Client: The target is the Saposin B-type domain-containing protein from Plectus sambesii.

Target sequence: MKVLIVLAVLCAFVYAKPQEKGLGEEIECDLCHYFGPTLEDWADKELSEIDDFMKAECRMIPFIADKCVQWVADHLDEIVILLKTDECISGCIACNKVCGCDFTNCKPSCRKECPSC

Starting minibinder: NEIARMSRAEKLRLLRRLKAEMRRVIARKNAERLARDIERVRRAGGPNAEEEMRALVEDFGDRFVRMVPMLNRILEKIVLN

Predicted complex (target, then binder):
């Protein structure tokens, strides 16, 4: 009962709240930091496999599941192209570059595809 | 909208409550998914089943550690902006 009441309140605040400028952009940058390691680990897989996995992950995220799924649909193919074109770029950097987000806080990584690692 | 009319102190109290409830909801949902994945691996019974189950737990932990702060920031943007 208490959980259902809190979920109803959260739904009213999240789903009924109109989207204002800047909110969607900040969520995309947060998603890049969340998905960065996943993108990097899965960079050698087929696009459809990555798409299916990431959308399934999106649906585990309350309140923004639909926006997360749409974000994957909008950007994943460009991110994957970048990861496959530059074998040494990190998943965090690739995602943030495609989404127009700051990538200076991305941690260094050494991808298995990168020959100089 | 109702959030815009709230004082900053009221917004901060709401935010703390929402973060706590959100953490409980995602922990429950993710634990249920993890339990299903572990049972699937156990039933398959391959030679590396124990290693696979440990990897599932470790991967869940790594994603959860990243998911909670992301959701906290999203709630902050919704409530405070």
């Amino acid at each position: 009962m208490k959980v259902l009441i809190v979920l109803a309140v959260l739904c009213a605040f999240v789903y009924a709240k109109p989207q204002e400028k800047g909110l969607g952009e900040e969520i995309e940058c947060d998603l890049c930091h969340y998905f960065g390691p996943t993108l990097e680990d899965w960079a050698d897989k087929e696009l459809s496999e990555i798409d299916d996995f990431m959308k399934a992950e999106c649906r585990m995220i309350p309140f923004i599941a639909d926006k997360c799924v749409q974000w994957v649909a909008d950007h994943l193919d460009e991110i994957v192209i970048l990861l496959k074109t530059d074998e040494c770029i990190s998943g965090c950097i690739a995602c943030n570059k495609v989404c127009g987000c700051d990538f200076t806080n991305c941690k260094p990584s050494c991808r298995k595809e990168c020959p100089s690692c | 909208n109702e959030i815009a009319r709230m004082s900053r102190a009221e917004k901060l109290r709401l935010l703390r409550r929402l973060k706590a409830e959100m953490r409980r909801v995602i922990a429950r949902k993710n634990a249920e998914r993890l339990a299903r994945d572990i049972e699937r691996v156990r039933r398959a019974g391959g030679p590396n089943a124990e290693e696979e189950m440990r990897a599932l737990v470790e991967d869940f932990g790594d994603r959860f550690v990243r998911m909670v702060p992301m959701l906290n920031r999203i709630l902050e943007k919704i409530v405070l902006n």

Consultant: All structures and binding changes here are computed predictions, unconfirmed by measurement.

Client: In the binder, Glu21 touches target Val6, while Arg66 hydrogen-bonds to target Tyr34's backbone and lies against Tyr34 and Pro37. Is Glu21Trp with Arg66Ile a help, a hindrance, or neither?

Consultant: A predicted hindrance, so the start remains the baseline. No reliable pose emerges. Isoleucine cannot make arginine's hydrogen bond, but either replacement could be responsible.

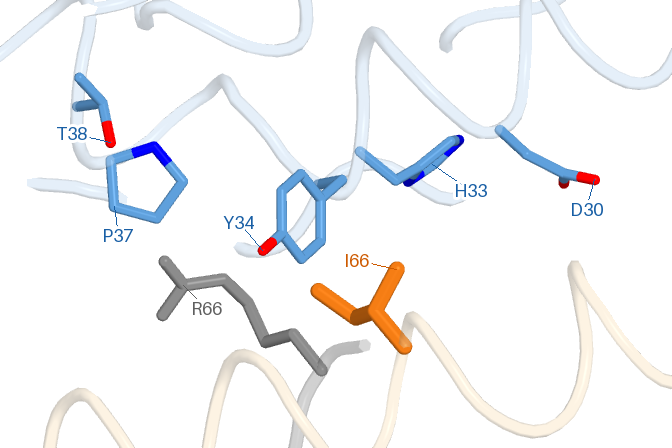
Arg66Ile near target Tyr34 and Pro37, with the old side chain gray, the new one orange and target residues blue. The close-ups each come from a single predicted structure, whose polar contacts are dashed; the discussion ignores those that don't recur across predictions.

Client: Binder Arg33 forms a salt bridge with target Glu57 and touches Met60; binder Ile78's backbone hydrogen-bonds to target Lys17. Which binds more tightly, the Arg33Gln, Ile78Leu mutant or the baseline?

Consultant: The mutant, by prediction, and it becomes the baseline. In a shifted pose, Gln33 keeps target Met60 and Leu78 meets target Leu10, Val14 and Leu23. That hydrophobic packing may outweigh the lost salt bridge, though neither replacement is isolated.

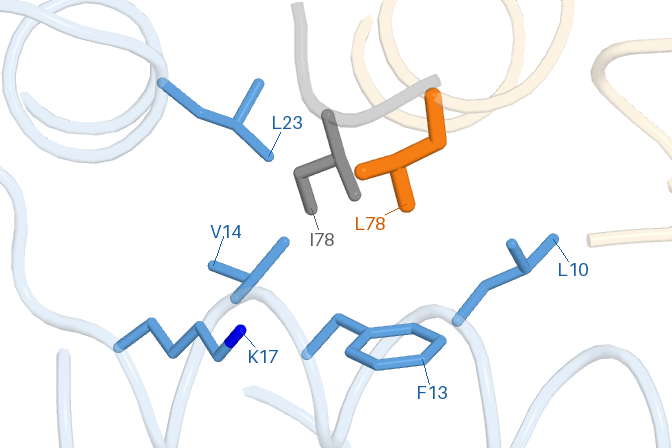
Ile78Leu among target Leu10, Val14, Lys17 and Leu23.

Client: Evaluate Gln33Val with Leu75Tyr. The old residues touch target Met60 and Leu7, respectively.

Consultant: The mutant is expected to underperform the baseline by a wide margin, with no dependable pose. Tyrosine's larger, polar-tipped ring may fit a hydrophobic contact poorly, but the two effects cannot be separated.

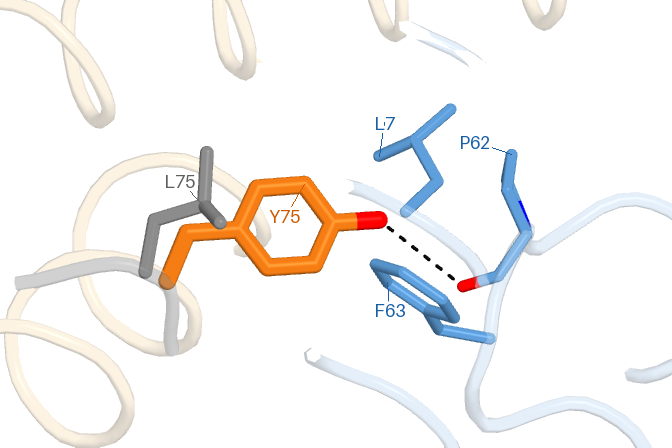
Leu75Tyr near target Leu7, Pro62 and Phe63.

Client: Binder Arg63 pairs with target Glu57 and touches Met60; binder Leu71 rests on target Ile61, Pro62 and Ile64. How does Arg63Asp with Leu71Phe stack up?

Consultant: Far behind in predicted binding, and its placement is uncertain. Aspartate could repel target Glu57, and phenylalanine could crowd the target loop.

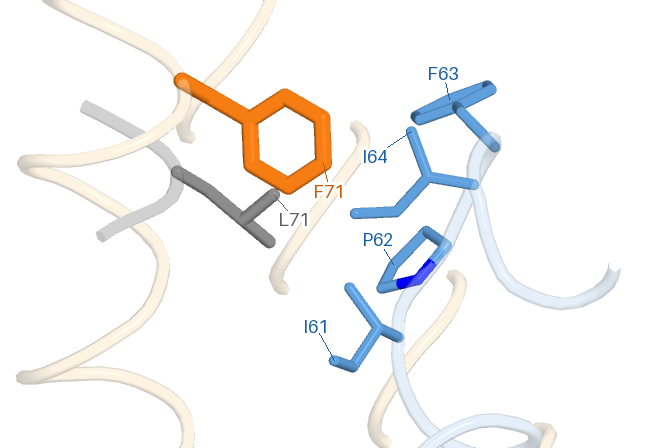
Leu71Phe beside target Ile61, Pro62, Phe63 and Ile64.

Client: Binder Gln33 touches target Met60, and binder Leu78 touches target Leu10, Val14 and Leu23. Say whether Gln33Ala with Leu78Ile raises binding.

Consultant: It doesn't; it lowers predicted binding. Ala33 only grazes target Met60, and Ile78 keeps just target Val14. Thinner packing at either position may contribute.

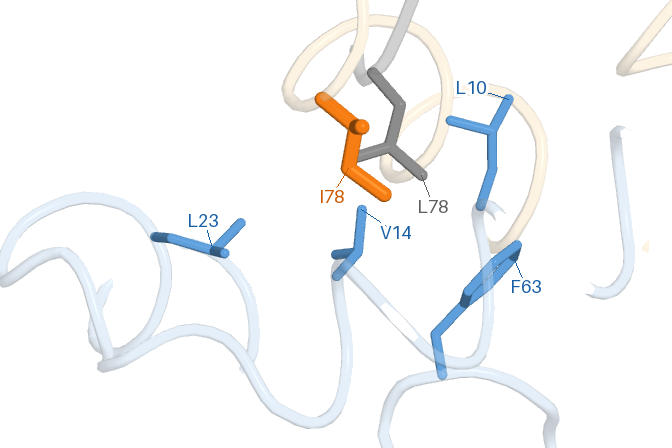
Leu78Ile near target Leu10, Val14 and Leu23.

Client: Val25, in the binder's first helix, sits against target Pro62 and Phe63. Your verdict on Val25Met?

Consultant: A large predicted hindrance. Met25 retains only target Phe63, and binder Lys29, Met67 and Leu78 also lose contacts. The longer side chain probably disturbs how the helices seat against the target.

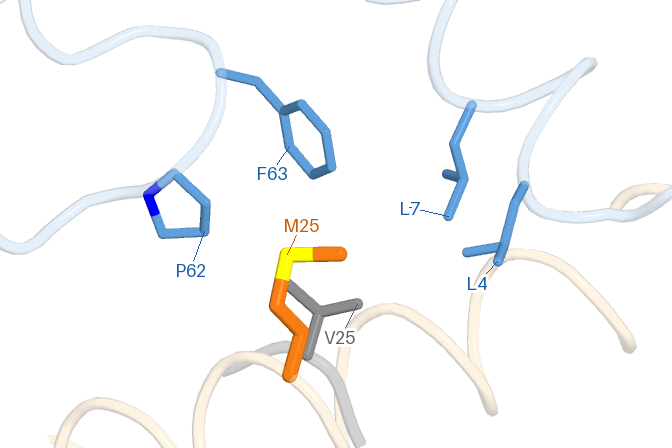
Val25Met near target Leu7, Pro62 and Phe63.

Client: Binder Glu21 touches target Val3, and binder Arg73 just reaches target Asp30. Which binds more tightly, Glu21Lys with Arg73Lys or the baseline?

Consultant: The baseline, by a large computed margin. One replacement reverses a charge and the other shortens a basic side chain, but without a trustworthy pose the cause stays unclear.

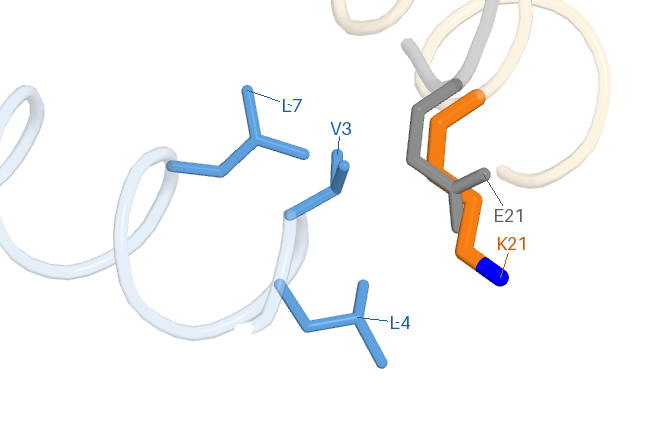
Glu21Lys near target Val3, Leu4 and Leu7.

Client: Met22, in the binder's first helix, contacts target Leu7 and Phe63. Evaluate Met22Gly.

Consultant: It is predicted to outperform the baseline greatly, and is carried forward. Gly22 hardly meets target Pro62 and Phe63, but the pose shifts: binder Leu18 and Glu21 leave target Val3 for Phe63, and binder Lys29 hydrogen-bonds to target Arg59's backbone. Glycine usually costs helix stability, yet removing the side chain may let the target loop settle against the neighboring binder residues.

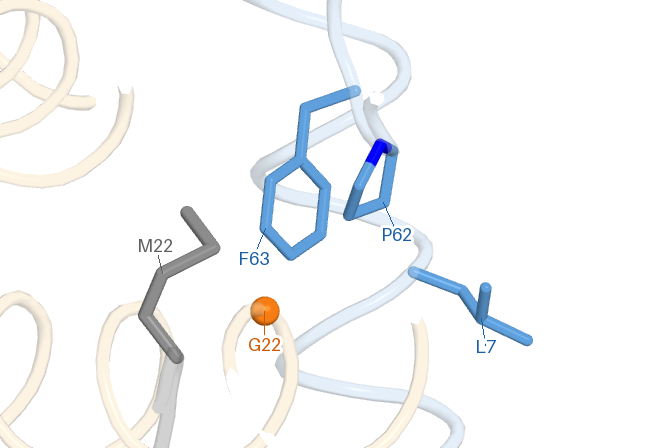
Met22Gly beside target Leu7, Pro62 and Phe63.

Client: Met67, in the binder's second helix, lies among target Tyr34, Met60 and Ile61. How does Met67Arg stack up?

Consultant: Behind the new baseline in predicted binding. Arg67 gains a hydrogen bond to target Tyr34 and a salt bridge with Glu57, but loses Ile61, and binder Lys29's hydrogen bond disappears. The polar gains probably don't repay putting a charge in a hydrophobic patch.

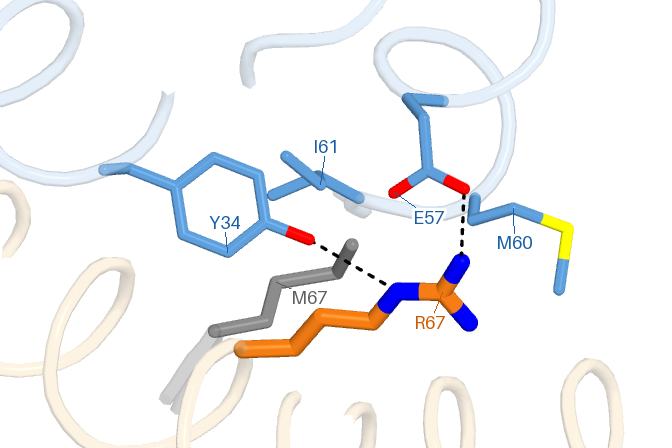
Met67Arg among target Tyr34, Glu57, Met60 and Ile61.

Client: Binder Glu21 now rests on target Phe63. Say whether Glu21Lys together with that same Met67Arg raises binding.

Consultant: It doesn't; modelled binding falls. Lys21 still touches target Phe63, while Arg67 again trades target Ile61 for polar contacts. Since Met67Arg alone also loses ground, it may account for the drop.

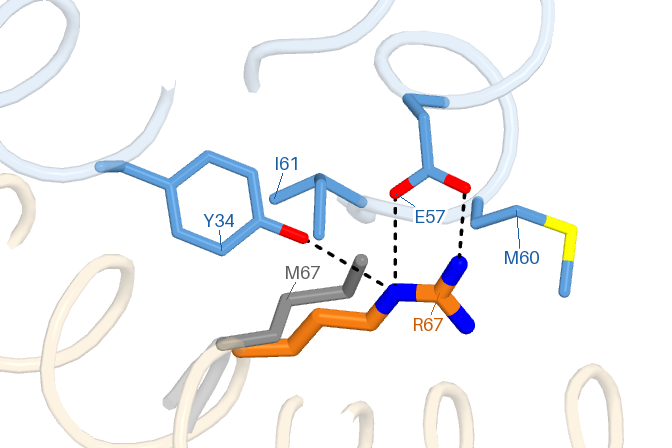
Met67Arg in the double mutant, near target Tyr34, Glu57 and Ile61.

Client: In the current pose, binder Leu78 contacts target Phe13, Leu23 and Ile27. Is Leu78Ile alone a help, a hindrance, or neither?

Consultant: Neither, really, in the predictions, so leucine stays. Ile78 keeps target Phe13 and Ile27 but loses Leu23. Either hydrophobic shape seems adequate in this pose.

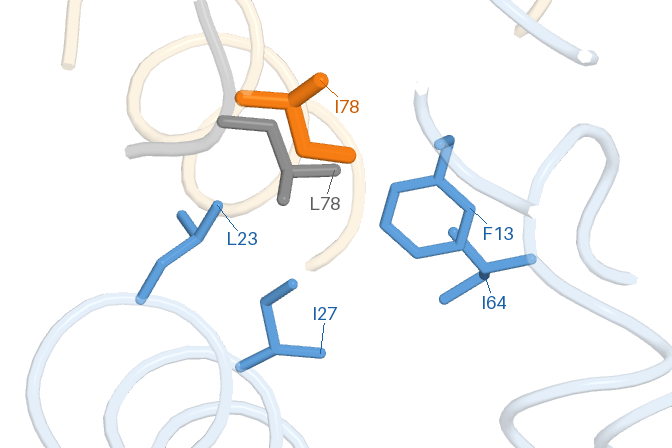
Leu78Ile beside target Phe13, Leu23 and Ile27.

Client: Binder Arg66 lies against target Tyr34 and hydrogen-bonds to its backbone; binder Leu71 touches target Ile61, Pro62 and Phe63. Which binds more tightly, Arg66Lys with Leu71Met or the baseline?

Consultant: The baseline is predicted to. Met71 keeps the same partners, while Lys66 touches target Tyr34 without the hydrogen bond. Losing that bond is a plausible cause, though methionine's flexibility could also cost something.

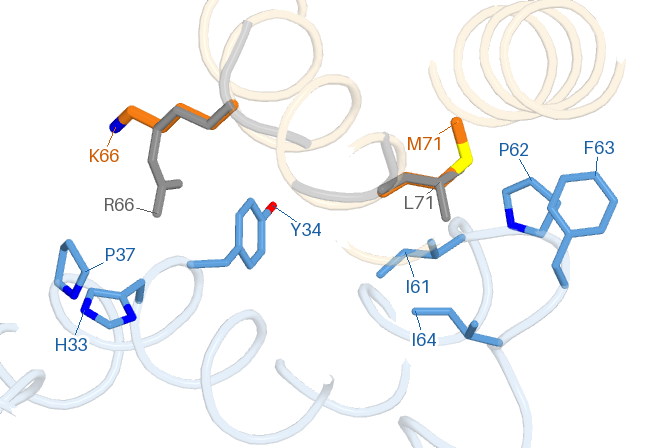
Arg66Lys and Leu71Met near target Tyr34, Ile61, Pro62 and Phe63.

Client: Evaluate Leu78Ile with Val79Ile. Binder Leu78 touches target Phe13, Leu23 and Ile27, while binder Val79 has no consistent partner.

Consultant: Predicted binding probably matches the baseline. Ile78 meets target Ala12 and Leu23, and Ile79 still makes no lasting contact. This end of the helix appears to tolerate small hydrophobic changes.

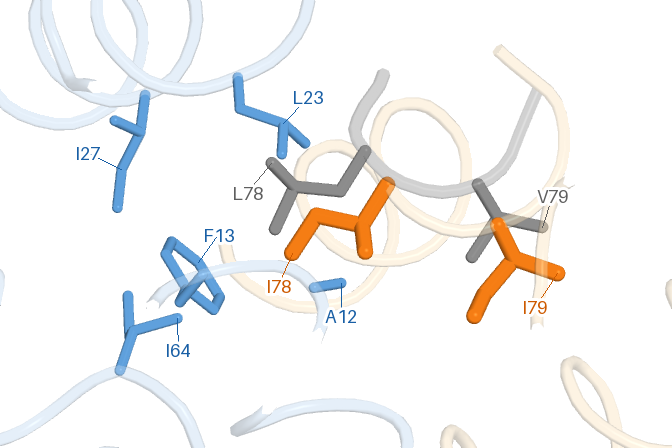
Leu78Ile and Val79Ile with target Ala12, Phe13, Leu23 and Ile27.

Client: Binder Leu14 brushes target Val9, and binder Val25 sits on target Pro62. How does Leu14Phe with Val25Ser stack up?

Consultant: Roughly level, by prediction. Phe14 leans more fully on target Val9, and Ser25 keeps target Pro62. Position 25 may accept a small side chain more readily than a long one, though the two replacements could offset each other.

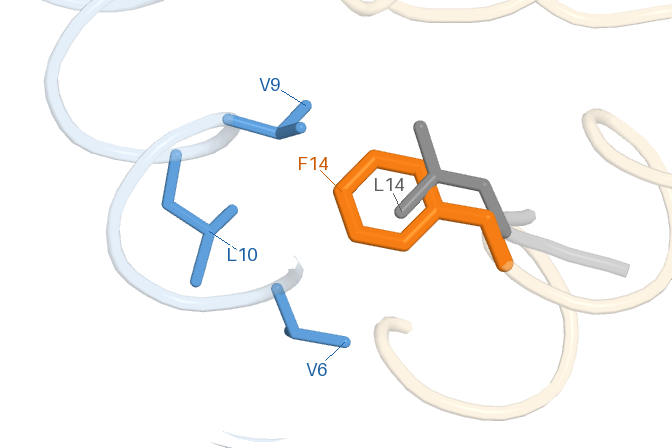
Leu14Phe near target Val6, Val9 and Leu10.

Client: Binder Leu18 touches target Phe63, and binder Gln33 touches target Met60. Say whether Leu18Trp with Gln33Val raises binding.

Consultant: It doesn't; computed binding is flat. Both new residues keep those partners, although binder Lys29 and Lys77 lose hydrogen bonds to the target backbone. Position 18 seems to have room for a large ring, without evident benefit in this pairing.

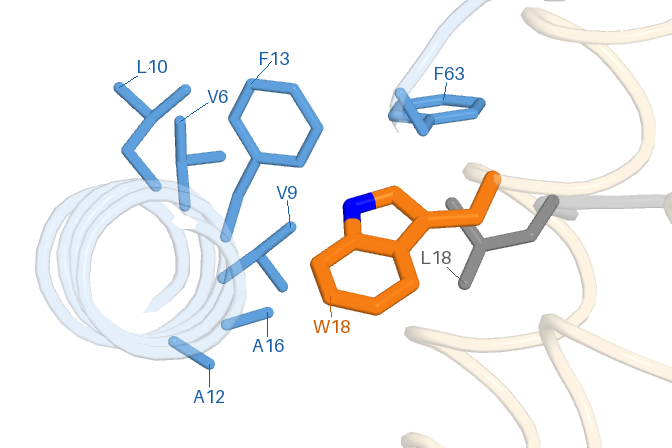
Leu18Trp near target Val9, Phe13 and Phe63.

Client: Binder Lys29 hydrogen-bonds to target Arg59's backbone and touches Met60, which binder Asn30 only skims. Your verdict on Lys29Leu with Asn30Tyr?

Consultant: Neither help nor hindrance is predicted, so the baseline stands. Leu29 keeps target Met60 but loses the hydrogen bond, while Tyr30 hydrogen-bonds to target Tyr34 and Glu57. The gains and losses may cancel.

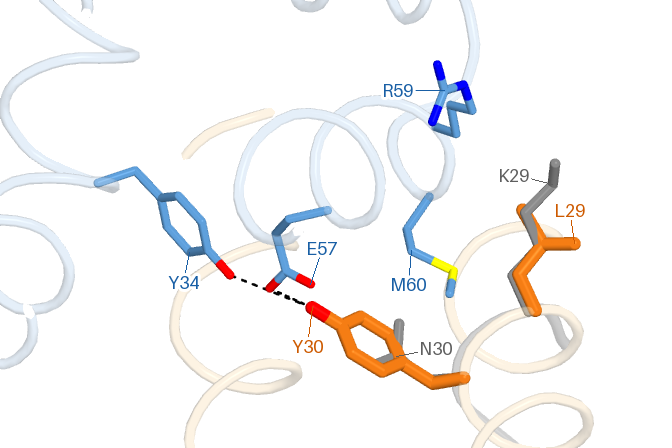
Lys29Leu and Asn30Tyr near target Tyr34, Glu57, Arg59 and Met60.

Client: Binder Met67 still lies among target Tyr34, Met60 and Ile61. Which binds more tightly, Met67Phe or the baseline?

Consultant: The baseline, by a wide predicted margin. Phe67 touches the same residues, but binder Leu71 loses target Ile61. A rigid ring may displace its neighbor where flexible methionine fits, so hydrophobicity alone seems insufficient.

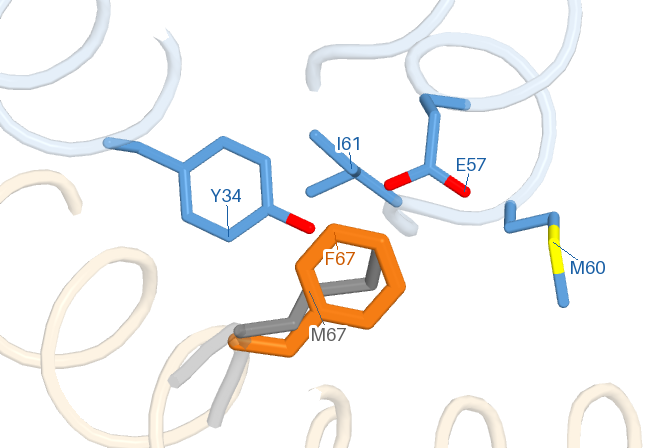
Met67Phe among target Tyr34, Met60 and Ile61.

Client: Evaluate Phe60Ala with Leu78Ile. Phe60, in the binder's second helix, has no regular target contact; binder Leu78 touches target Phe13, Leu23 and Ile27.

Consultant: The mutant is expected to outperform the baseline, and both replacements are kept. Ala60 has no stable partner either, and Ile78 retains only target Phe13. Elsewhere, binder Arg63 gains target Met60, and binder Met67 gains target Glu57. Leu78Ile alone is neutral on this baseline, which points to Phe60Ala, alone or in combination. Its effect may be indirect, as its own contacts don't explain it.

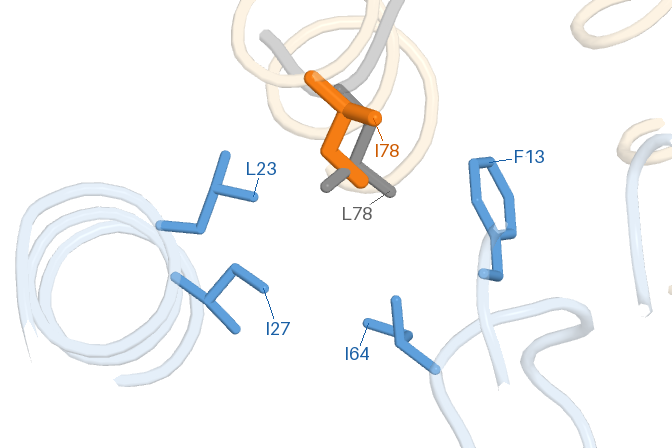
Leu78Ile with target Phe13, Leu23, Ile27 and Ile64.

Client: Which design is best overall?

Consultant: That mutant, with a confidently modelled interface and predicted binding far better than the start. It carries Met22Gly, Arg33Gln and Phe60Ala, with position 78 back at isoleucine.

Final sequence: NEIARMSRAEKLRLLRRLKAEGRRVIARKNAEQLARDIERVRRAGGPNAEEEMRALVEDAGDRFVRMVPMLNRILEKIVLN

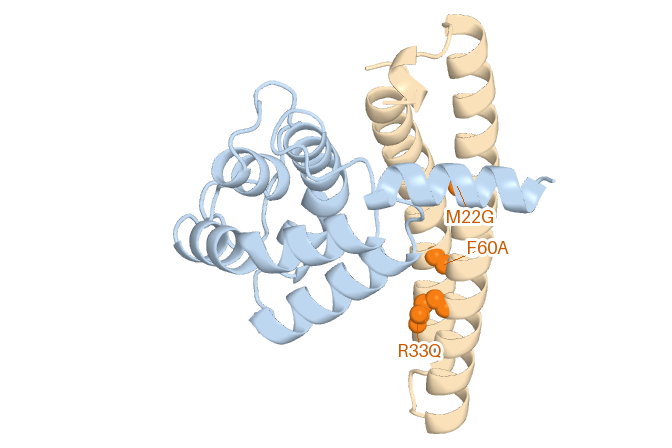
The final complex, with the target pale blue, the binder pale orange and side chains that differ from the start as orange spheres.

Client: What does this target want from a binder?

Consultant: The predictions favor close, mostly hydrophobic packing around the target stretch from Met60 to Ile64. On the binder's first helix, Leu18 and Glu21 meet target Phe63, Val25 and Ile26 meet target Pro62, and Lys29 and Gln33 meet target Met60. Glycine at 22 appears to leave room for that arrangement.

On the second helix, they favor flexible or aliphatic side chains: Met67 and Met70 against target Tyr34 and Ile61, Leu71, Ile74 and Leu75 along the target loop, and isoleucine or leucine at 78 by target Phe13. Basic binder residues border this patch, with Arg63 pairing with target Glu57, Arg73 and Lys77 with target Asp30, and Arg66 reaching target Tyr34's backbone. Alanine is favored at binder position 60, at least alongside Ile78.

They disfavor methionine at binder positions 22 and 25, and arginine or phenylalanine at 67. Replacing binder Arg63, Arg66, Leu71, Arg73 or Leu75 also looks risky, though that evidence comes only from paired replacements.